# A nanobody against the helical face of a tetratricopeptide repeat protein

A surface that mixes aromatic side chains with acidic and basic ones poses a chemical problem: a binder must cover the nonpolar patches without burying charges that have no partner. The target here, a tetratricopeptide repeat protein from Actinomycetes, presents such a surface across several helices and a terminal loop. The binder is a 125-residue nanobody.

Target sequence: MMAEDLTRIYDRATFLFDNKEFVKAAELFAQLAQEEPDHLEVRMWLARAYYHSAQLGRAEEVLEAVVDRWPSEAYAHLLLARTLQRAGRADEGRQHLKIAEAMGLTE

Starting nanobody: EVQLVESGGRLVRTGGSLRLSCAASGYGFSNSLFGWFRQAPGKEREVVAAIYPEDGVTWYADSVKGRFTISRDNAKNTVYLQMNSLKPEDTAVYYCARGRGPSGNPSSPESYDYWGQGTQVTVSS

This is the structural model for those sequences.
């Protein structure tokens, strides 16, 4: 896929996200993640889109991969903890919340 | 075209308060990581505070925690830094910084792609 096409898809995905079309945004961000699998920003957008559309299992899966690949990304640990809390599994997220807090993030 | 314009820097007395503003242009304001940095004469630029897109997620340097508050107003595309209990050590040029997206290490300048020109804050004894 040409770089111009990826940029166009990114712009559309972020526009959809801004308009709270989270399911549609997630579809486009998932496409971008397949084209650029080591792109932290795209994966964080995707996780946020799943989170805000209540696709919590999918958000968890993405965020687990992010924290495995980028263990120092405090924001991903925090989002994973919030995702697990919404899923009724807050205890499983406690270590991630502590990691984010140790890195200085506050709510 | 993303632009960041800081304002509000001035001379204040020790113990005083000041609010800085950062007016941002360009789409995606509400989903960008923003940071405030400062640079005192003869020192390296250092992060002061940062704010993530999600509600209430902020980061503060230890030297300003409890005294400074970062906030954003998505309707006005503006980020603020409320500075209370100012000390002479807070004297610096303050810079607003913006990332392309929602994530990154808040204390790393590499997490931010766009920078303002800065506003001078001077705290007198």
């Amino acid at each position: 896929m040409m770089a111009e096409d990826l940029t166009r898809i990114y712009d559309r995905a972020t526009f959809l996200f801004d308009n709270k079309e989270f399911v549609k945004a997630a579809e486009l961000f998932a496409q971008l993640a397949q084209e650029e699998p080591d792109h932290l920003e795209v994966r964080m957008w995707l996780a946020r889109a799943y989170y805000h559309s209540a696709q919590l299992g999918r958000a968890e899966e993405v965020l687990e991969a992010v924290v495995d690949r980028w263990p120092s990304e405090a924001y991903a640990h925090l989002l994973l903890a919030r995702t697990l809390q919404r899923a009724g599994r807050a205890d499983e997220g406690r270590q991630h919340l502590k990691i984010a807090e140790a890195m200085g993030l506050t709510e | 075209e993303v632009q960041l314009v800081e304002s509000g820097g001035r001379l204040v007395r020790t113990g005083g308060s000041l609010r800085l503003s950062c007016a941002a242009s360009g789409y995606g304001f509400s989903n960008s990581l923003f940071g405030w940095f400062r640079q005192a004469p003869g020192k390296e630029r250092e992060v002061v505070a940062a704010i993530y897109p999600e509600d209430g997620v902020t980061w503060y340097a230890d030297s300003v925690k409890g005294r400074f508050t970062i906030s954003r107003d998505n309707a006005k595309n503006t980020v603020y830094l409320q500075m209370n209990s100012l000390k002479p050590e807070d004297t610096a040029v303050y810079y607003c910084a913006r990332g392309r997206g929602p994530s990154g290490n808040p204390s790393s300048p590499e997490s931010y792609d766009y920078w303002g020109q800065g506003t001078q804050v001077t705290v007198s004894s």

All structures and binding outcomes are computed predictions that experiments would have to confirm. Numbering is sequential along each chain, with no antibody scheme applied. Each variant adds one binder mutation to the parent sequence, meaning the best design up to that point.

## The CDR loops over the central helices

For this binder, R100->F is predicted to hinder binding. R100 in CDR3 only grazes target E41, whereas the phenylalanine rests against target Y10. Binder Y27 gains a hydrogen bond to target D18, but the backbone of binder G101 loses its bond to E41. The aromatic contact may not repay the loss of that bond and of a positive charge near the glutamate.

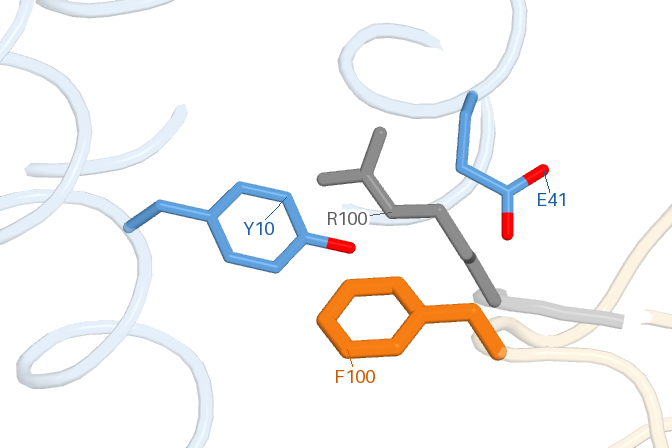
R100->F beside target Y10 and E41, with the old side chain gray, the new one orange and target residues blue. Here and below, any dashes link polar atoms that lie close in one sampled model; the text counts only contacts that most of the models share.

E54->R in CDR2 likely makes a far poorer binder than the parent sequence. E54 forms a salt bridge with target R48, hydrogen-bonds to target H52 and Y75, and lies against the Y75 side chain. The arginine cannot be placed reliably, so its contacts are unknown. Reversing the charge beside R48 plausibly turns attraction into repulsion.

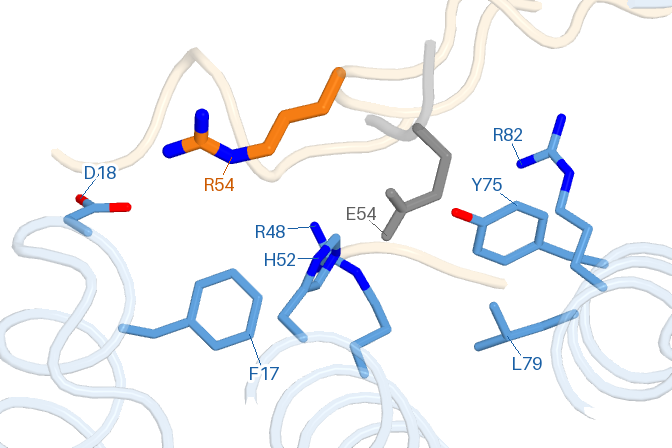
E54->R with target R48, H52, Y75 and R82.

The model indicates that N31->G weakens the interface with the target. N31 in CDR1 fits against target F17 and W45 while its amide hydrogen-bonds to target D18 and R48. Glycine keeps only faint contact with W45 and R48, and binder G101 loses its bond to target E41. New contacts from binder S30 to target D18 and from binder R100 to target Y10 apparently cannot replace a side chain that provides both packing and polar partners.

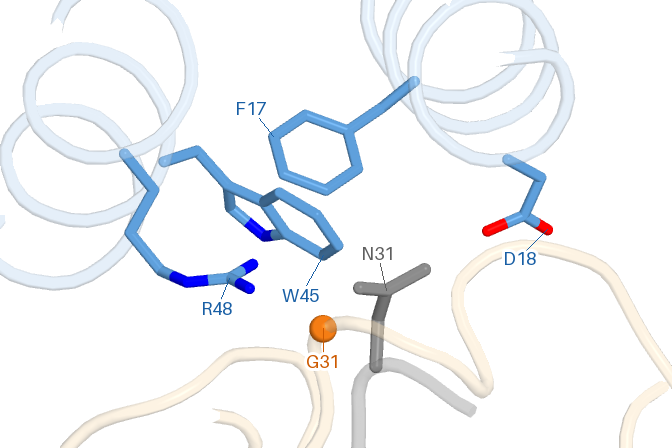
N31->G with target F17, D18, W45 and R48.

Variant S30->T has a predicted affinity similar to that of the parent sequence. S30 in CDR1 makes no persistent contact, and threonine just reaches target D18. The added methyl group seems to find little to bury, and serine stays.

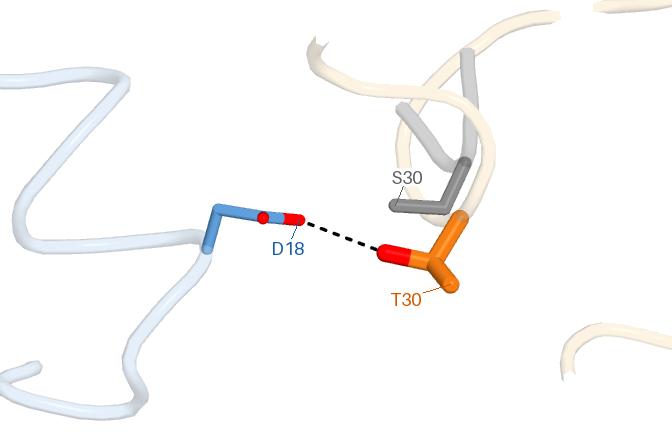
S30->T with target D18.

Our model suggests that P53->D greatly hinders recognition of the target. The CDR2 proline lies against target R48, while aspartate forms a salt bridge with R48 and a hydrogen bond to target Y75. However, binder E54 loses a hydrogen bond to Y75, and binder D55 and T58 lose bonds to target R82 and T106, respectively. The new carboxylate may compete with E54, and removing proline may loosen the loop.

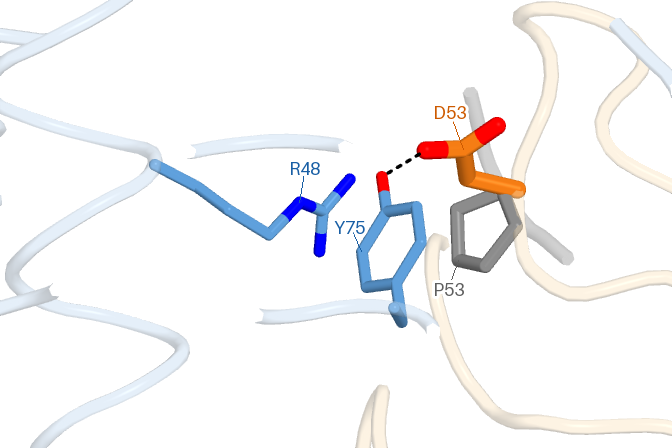
P53->D with target R48 and Y75.

## CDR2 and the rim of the site

T58->Q is predicted to be binding-neutral. T58 in CDR2 hydrogen-bonds to target T106 through both its backbone and its side chain. Glutamine retains only the bond between the two backbones, which suggests that this main-chain pairing is what matters here. Threonine is kept.

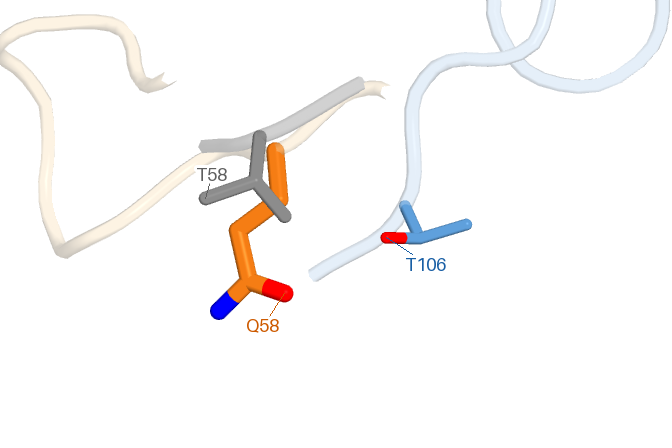
T58->Q with target T106.

With N105->E, the binder is likely on par with the parent sequence. Neither residue at this CDR3 position makes lasting contact with the target, so the added charge has no evident partner. The mutation is not carried forward.

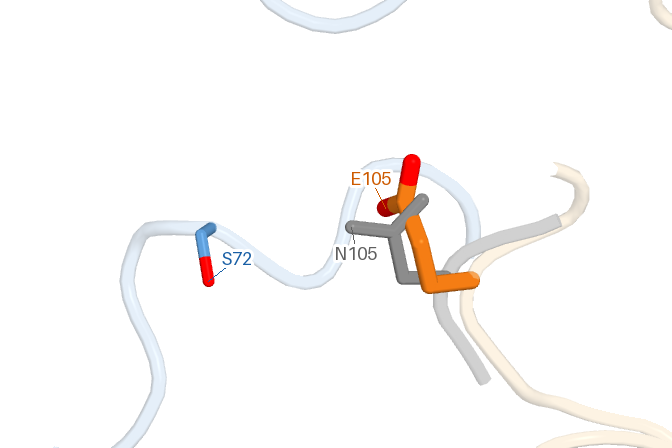
Binder N105->E with target S72.

According to the model, E54->V severely weakens the interface. Valine still touches target Y75, but the salt bridge to target R48 and the hydrogen bonds to target H52 and Y75 disappear. Because a neutral replacement also fares badly, repulsion alone is unlikely to explain the sensitivity of this position. The carboxylate's own interactions appear to be needed.

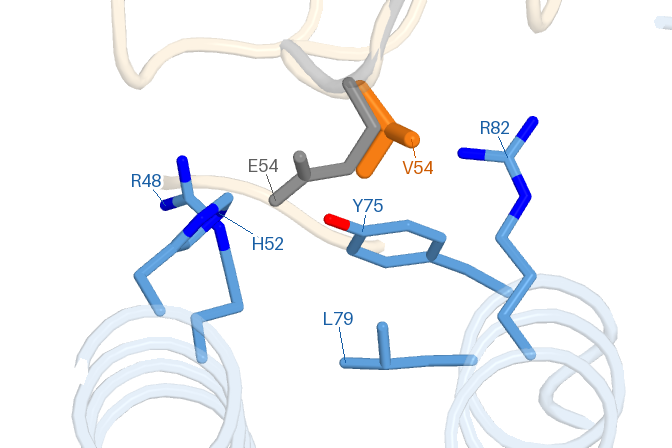
E54->V with target R48, H52 and Y75.

## The CDR1 and CDR2 flanks

For variant G28->L, predicted affinity is higher than for the parent sequence. Glycine in CDR1 scarcely reaches target D18, whereas leucine packs against target T14 and D18. Neighboring binder Y27 also gains a hydrogen bond to T14. Leucine probably fills space along the helix that glycine leaves empty, and this variant becomes the parent sequence.

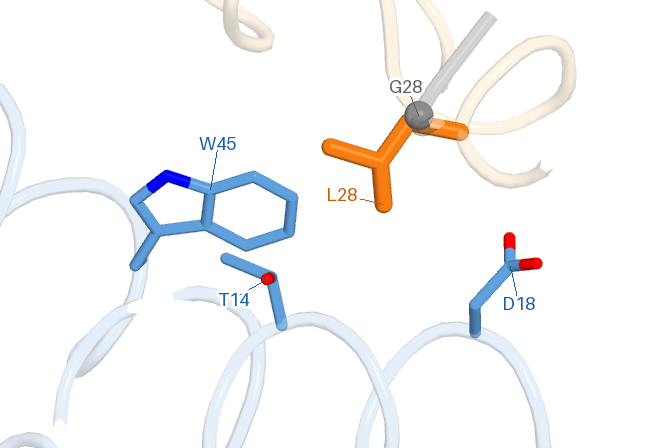
G28->L with target T14, D18 and W45.

Our model suggests that Y27->R has little effect on recognition of the target. Arginine hydrogen-bonds to target T14, as tyrosine does. A long side chain with a polar tip may be sufficient at this CDR1 position, whether aromatic or charged. Tyrosine remains.

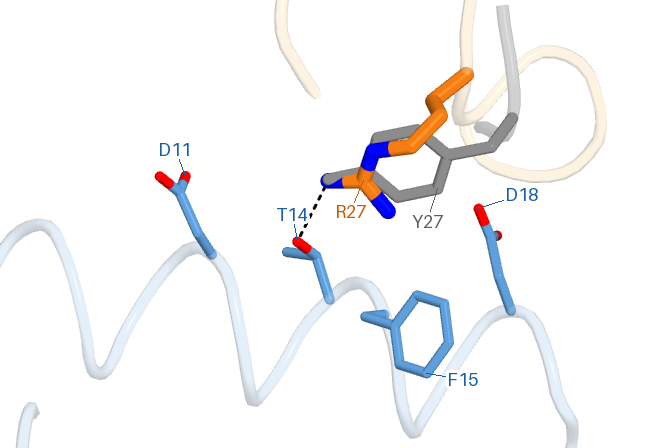
Y27->R with target D11, T14, F15 and D18.

In this binder, V57->S is expected to hinder binding severely. V57 in CDR2 makes a nonpolar contact with target L78, which serine trades for a hydrogen bond to target R82. The backbone of binder E54 gains bonds to target Y75 and R82, while binder D55 loses its bond to R82. Farther away, binder Y27 gains a bond to the backbone of target F15, and binder S103 loses contact with Y75. The added polar contacts apparently do not compensate for the lost hydrophobic packing.

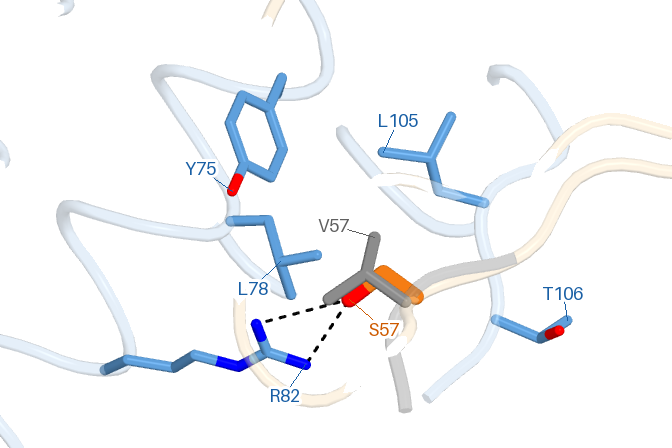
V57->S with target Y75, L78, R82 and L105.

L28->F likely gives a poorer binder than the parent sequence. Leucine's packing against target T14 and D18 is lost, phenylalanine finds no stable contact, and binder Y27 no longer bonds to T14. Taken with the glycine result, this suggests a space that suits a medium aliphatic side chain but does not readily admit a rigid ring.

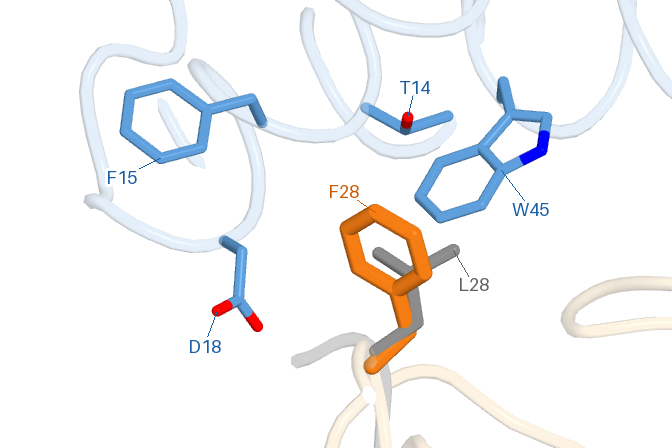
L28->F with target T14, F15, D18 and W45.

## CDR3 and CDR1 at the center of the site

The model predicts that G104->H weakens the interface. At this CDR3 position, both glycine and histidine make only marginal contact with target E73, but the variant loses the packing of binder S103 against target Y75. The cost may be indirect, since glycine allows backbone conformations that larger residues disfavor.

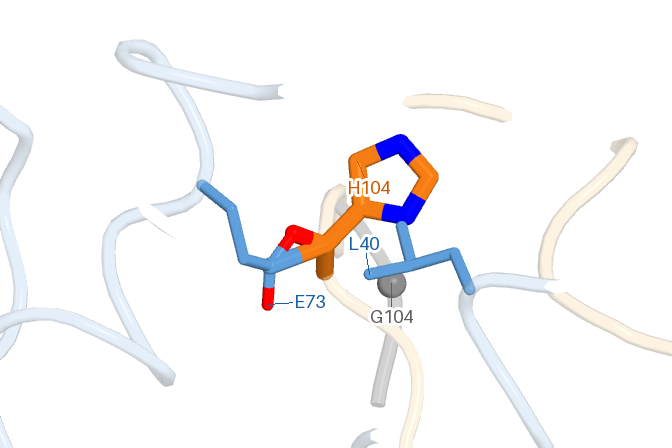
Binder G104->H with target L40 and E73.

Variant N31->F has a much lower predicted affinity than the parent sequence. The ring contacts target F17 and F22, and the backbone bonds to target R48, but the amide's bonds to target D18 and R48 and the contact with target W45 are gone. Binder L28 gains a backbone bond to D18 while leaving target T14, and binder D55 and S103 lose contacts with target R82 and Y75. With glycine also unfavorable, position 31 appears to need a compact polar side chain despite its aromatic surroundings.

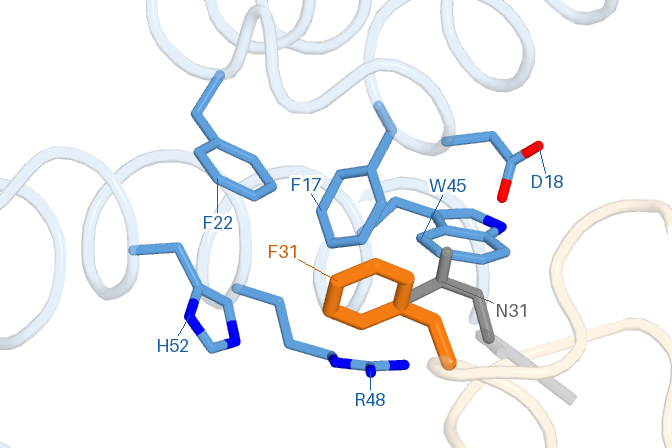
N31->F with target F17, D18, F22, W45 and R48.

Our model suggests that P102->V enhances recognition of the target. The CDR3 proline sits against target W45 and R48. Valine contacts target M44, R48 and Y75, and its backbone hydrogen-bonds to target E41. Proline has no backbone NH to donate, so the gain plausibly comes from this bond together with the new packing.

The surrounding contacts also shift. Binder Y27 now packs against target T14, binder L28 gains a backbone bond to target D18, and binder N31 bonds to R48 through its backbone instead of its side chain. Binder P53 loses contact with R48, and binder D55 loses its backbone bond to target R82. V102 joins L28 in the parent sequence.

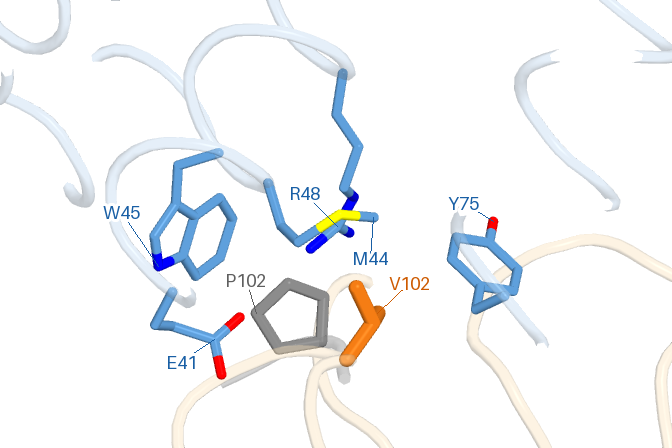
P102->V with target E41, M44, W45, R48 and Y75.

## The target's terminal loop and the base of CDR3

For this binder, Y52->F is predicted to hinder binding. Either ring at this CDR2 position lies against target Y75 and L105. Binder D55 regains its backbone bond to target R82 and binder V57 contacts Y75, while binder Y27 and L28 lose packing against target T14 and W45, respectively. The local contacts do not explain why the hydroxyl is preferred.

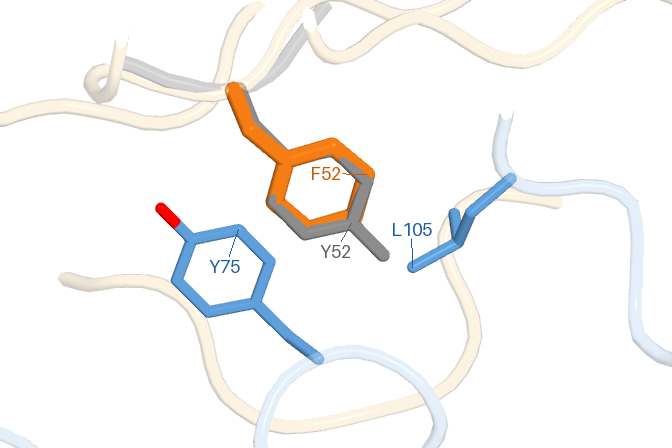
Y52->F with target Y75 and L105.

T58->L likely leaves the binder on par with the parent sequence. Leucine preserves the main-chain pairing with target T106 and adds further backbone hydrogen bonding to it. As with glutamine, the side chain seems to matter little, and threonine stays.

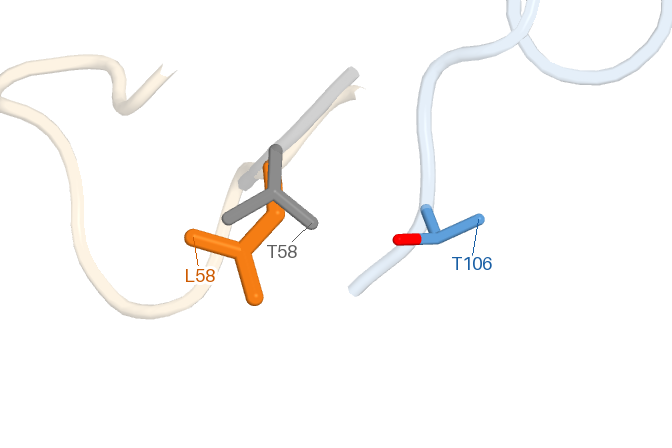
T58->L with target T106.

The model indicates that D113->H strengthens the interface. Neither residue, near the end of CDR3, makes sustained contact with the target, so the contacts do not explain the gain. An effect on loop conformation or overall charge is possible but untested. The mutation is carried forward.

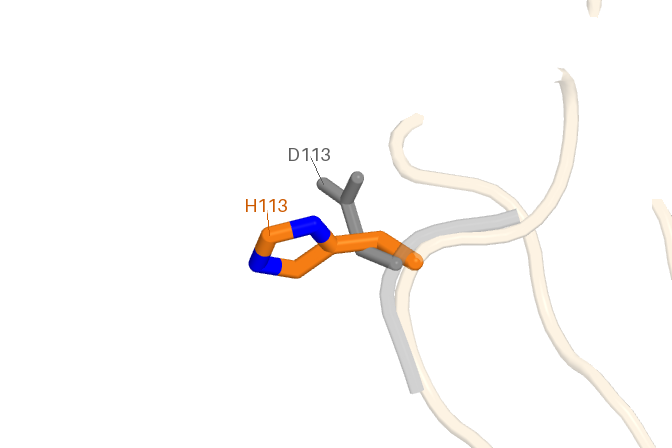
D113->H, with no target residue close enough to be drawn.

## The assembled interface

The best design combines G28->L, P102->V and D113->H. It is predicted to bind far better than the starting nanobody, and its interface is modeled with confidence.

Final nanobody: EVQLVESGGRLVRTGGSLRLSCAASGYLFSNSLFGWFRQAPGKEREVVAAIYPEDGVTWYADSVKGRFTISRDNAKNTVYLQMNSLKPEDTAVYYCARGRGVSGNPSSPESYHYWGQGTQVTVSS

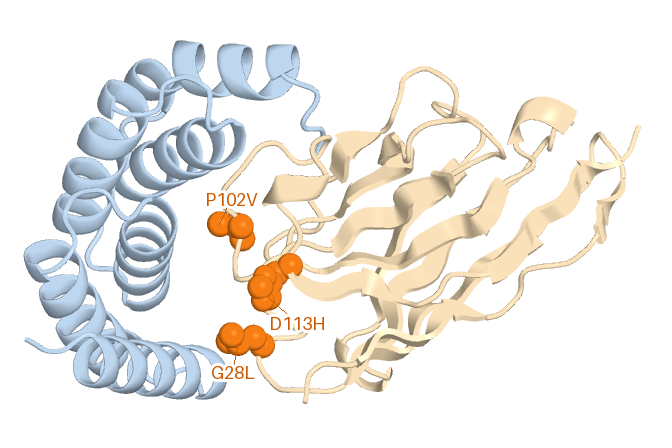
The final complex, with the target pale blue, the binder pale orange and side chains that differ from the start shown as orange spheres.

The predictions favor a polar center organized around target R48. Binder position 54 is best served by glutamate, which pairs with R48 and bonds to target H52 and Y75. Position 31 favors asparagine, which bonds to target D18 while fitting against F17 and W45. Binder D55 forms a salt bridge with target R82 in the final model, although no variant tests that position.

Around this center, the predictions favor modest aliphatic side chains: leucine at 28 against target T14, D18 and W45, valine at 57 against target L78 and L105, and valine at 102 against target M44, R48 and Y75, with its backbone free to bond to E41. They also favor keeping binder Y52, P53, R100 and G104, and placing histidine at 113. Binder positions 27, 30, 58 and 105 tolerate the replacements tried, with 58 apparently contributing mainly through its backbone.

The changes predicted to cost most are removing the carboxylate at 54, replacing the adjacent proline with another acid, putting serine at 57 and putting a bulky ring at 31. Several of these create new contacts while disrupting existing ones, so an added salt bridge or hydrogen bond should be weighed against what it displaces.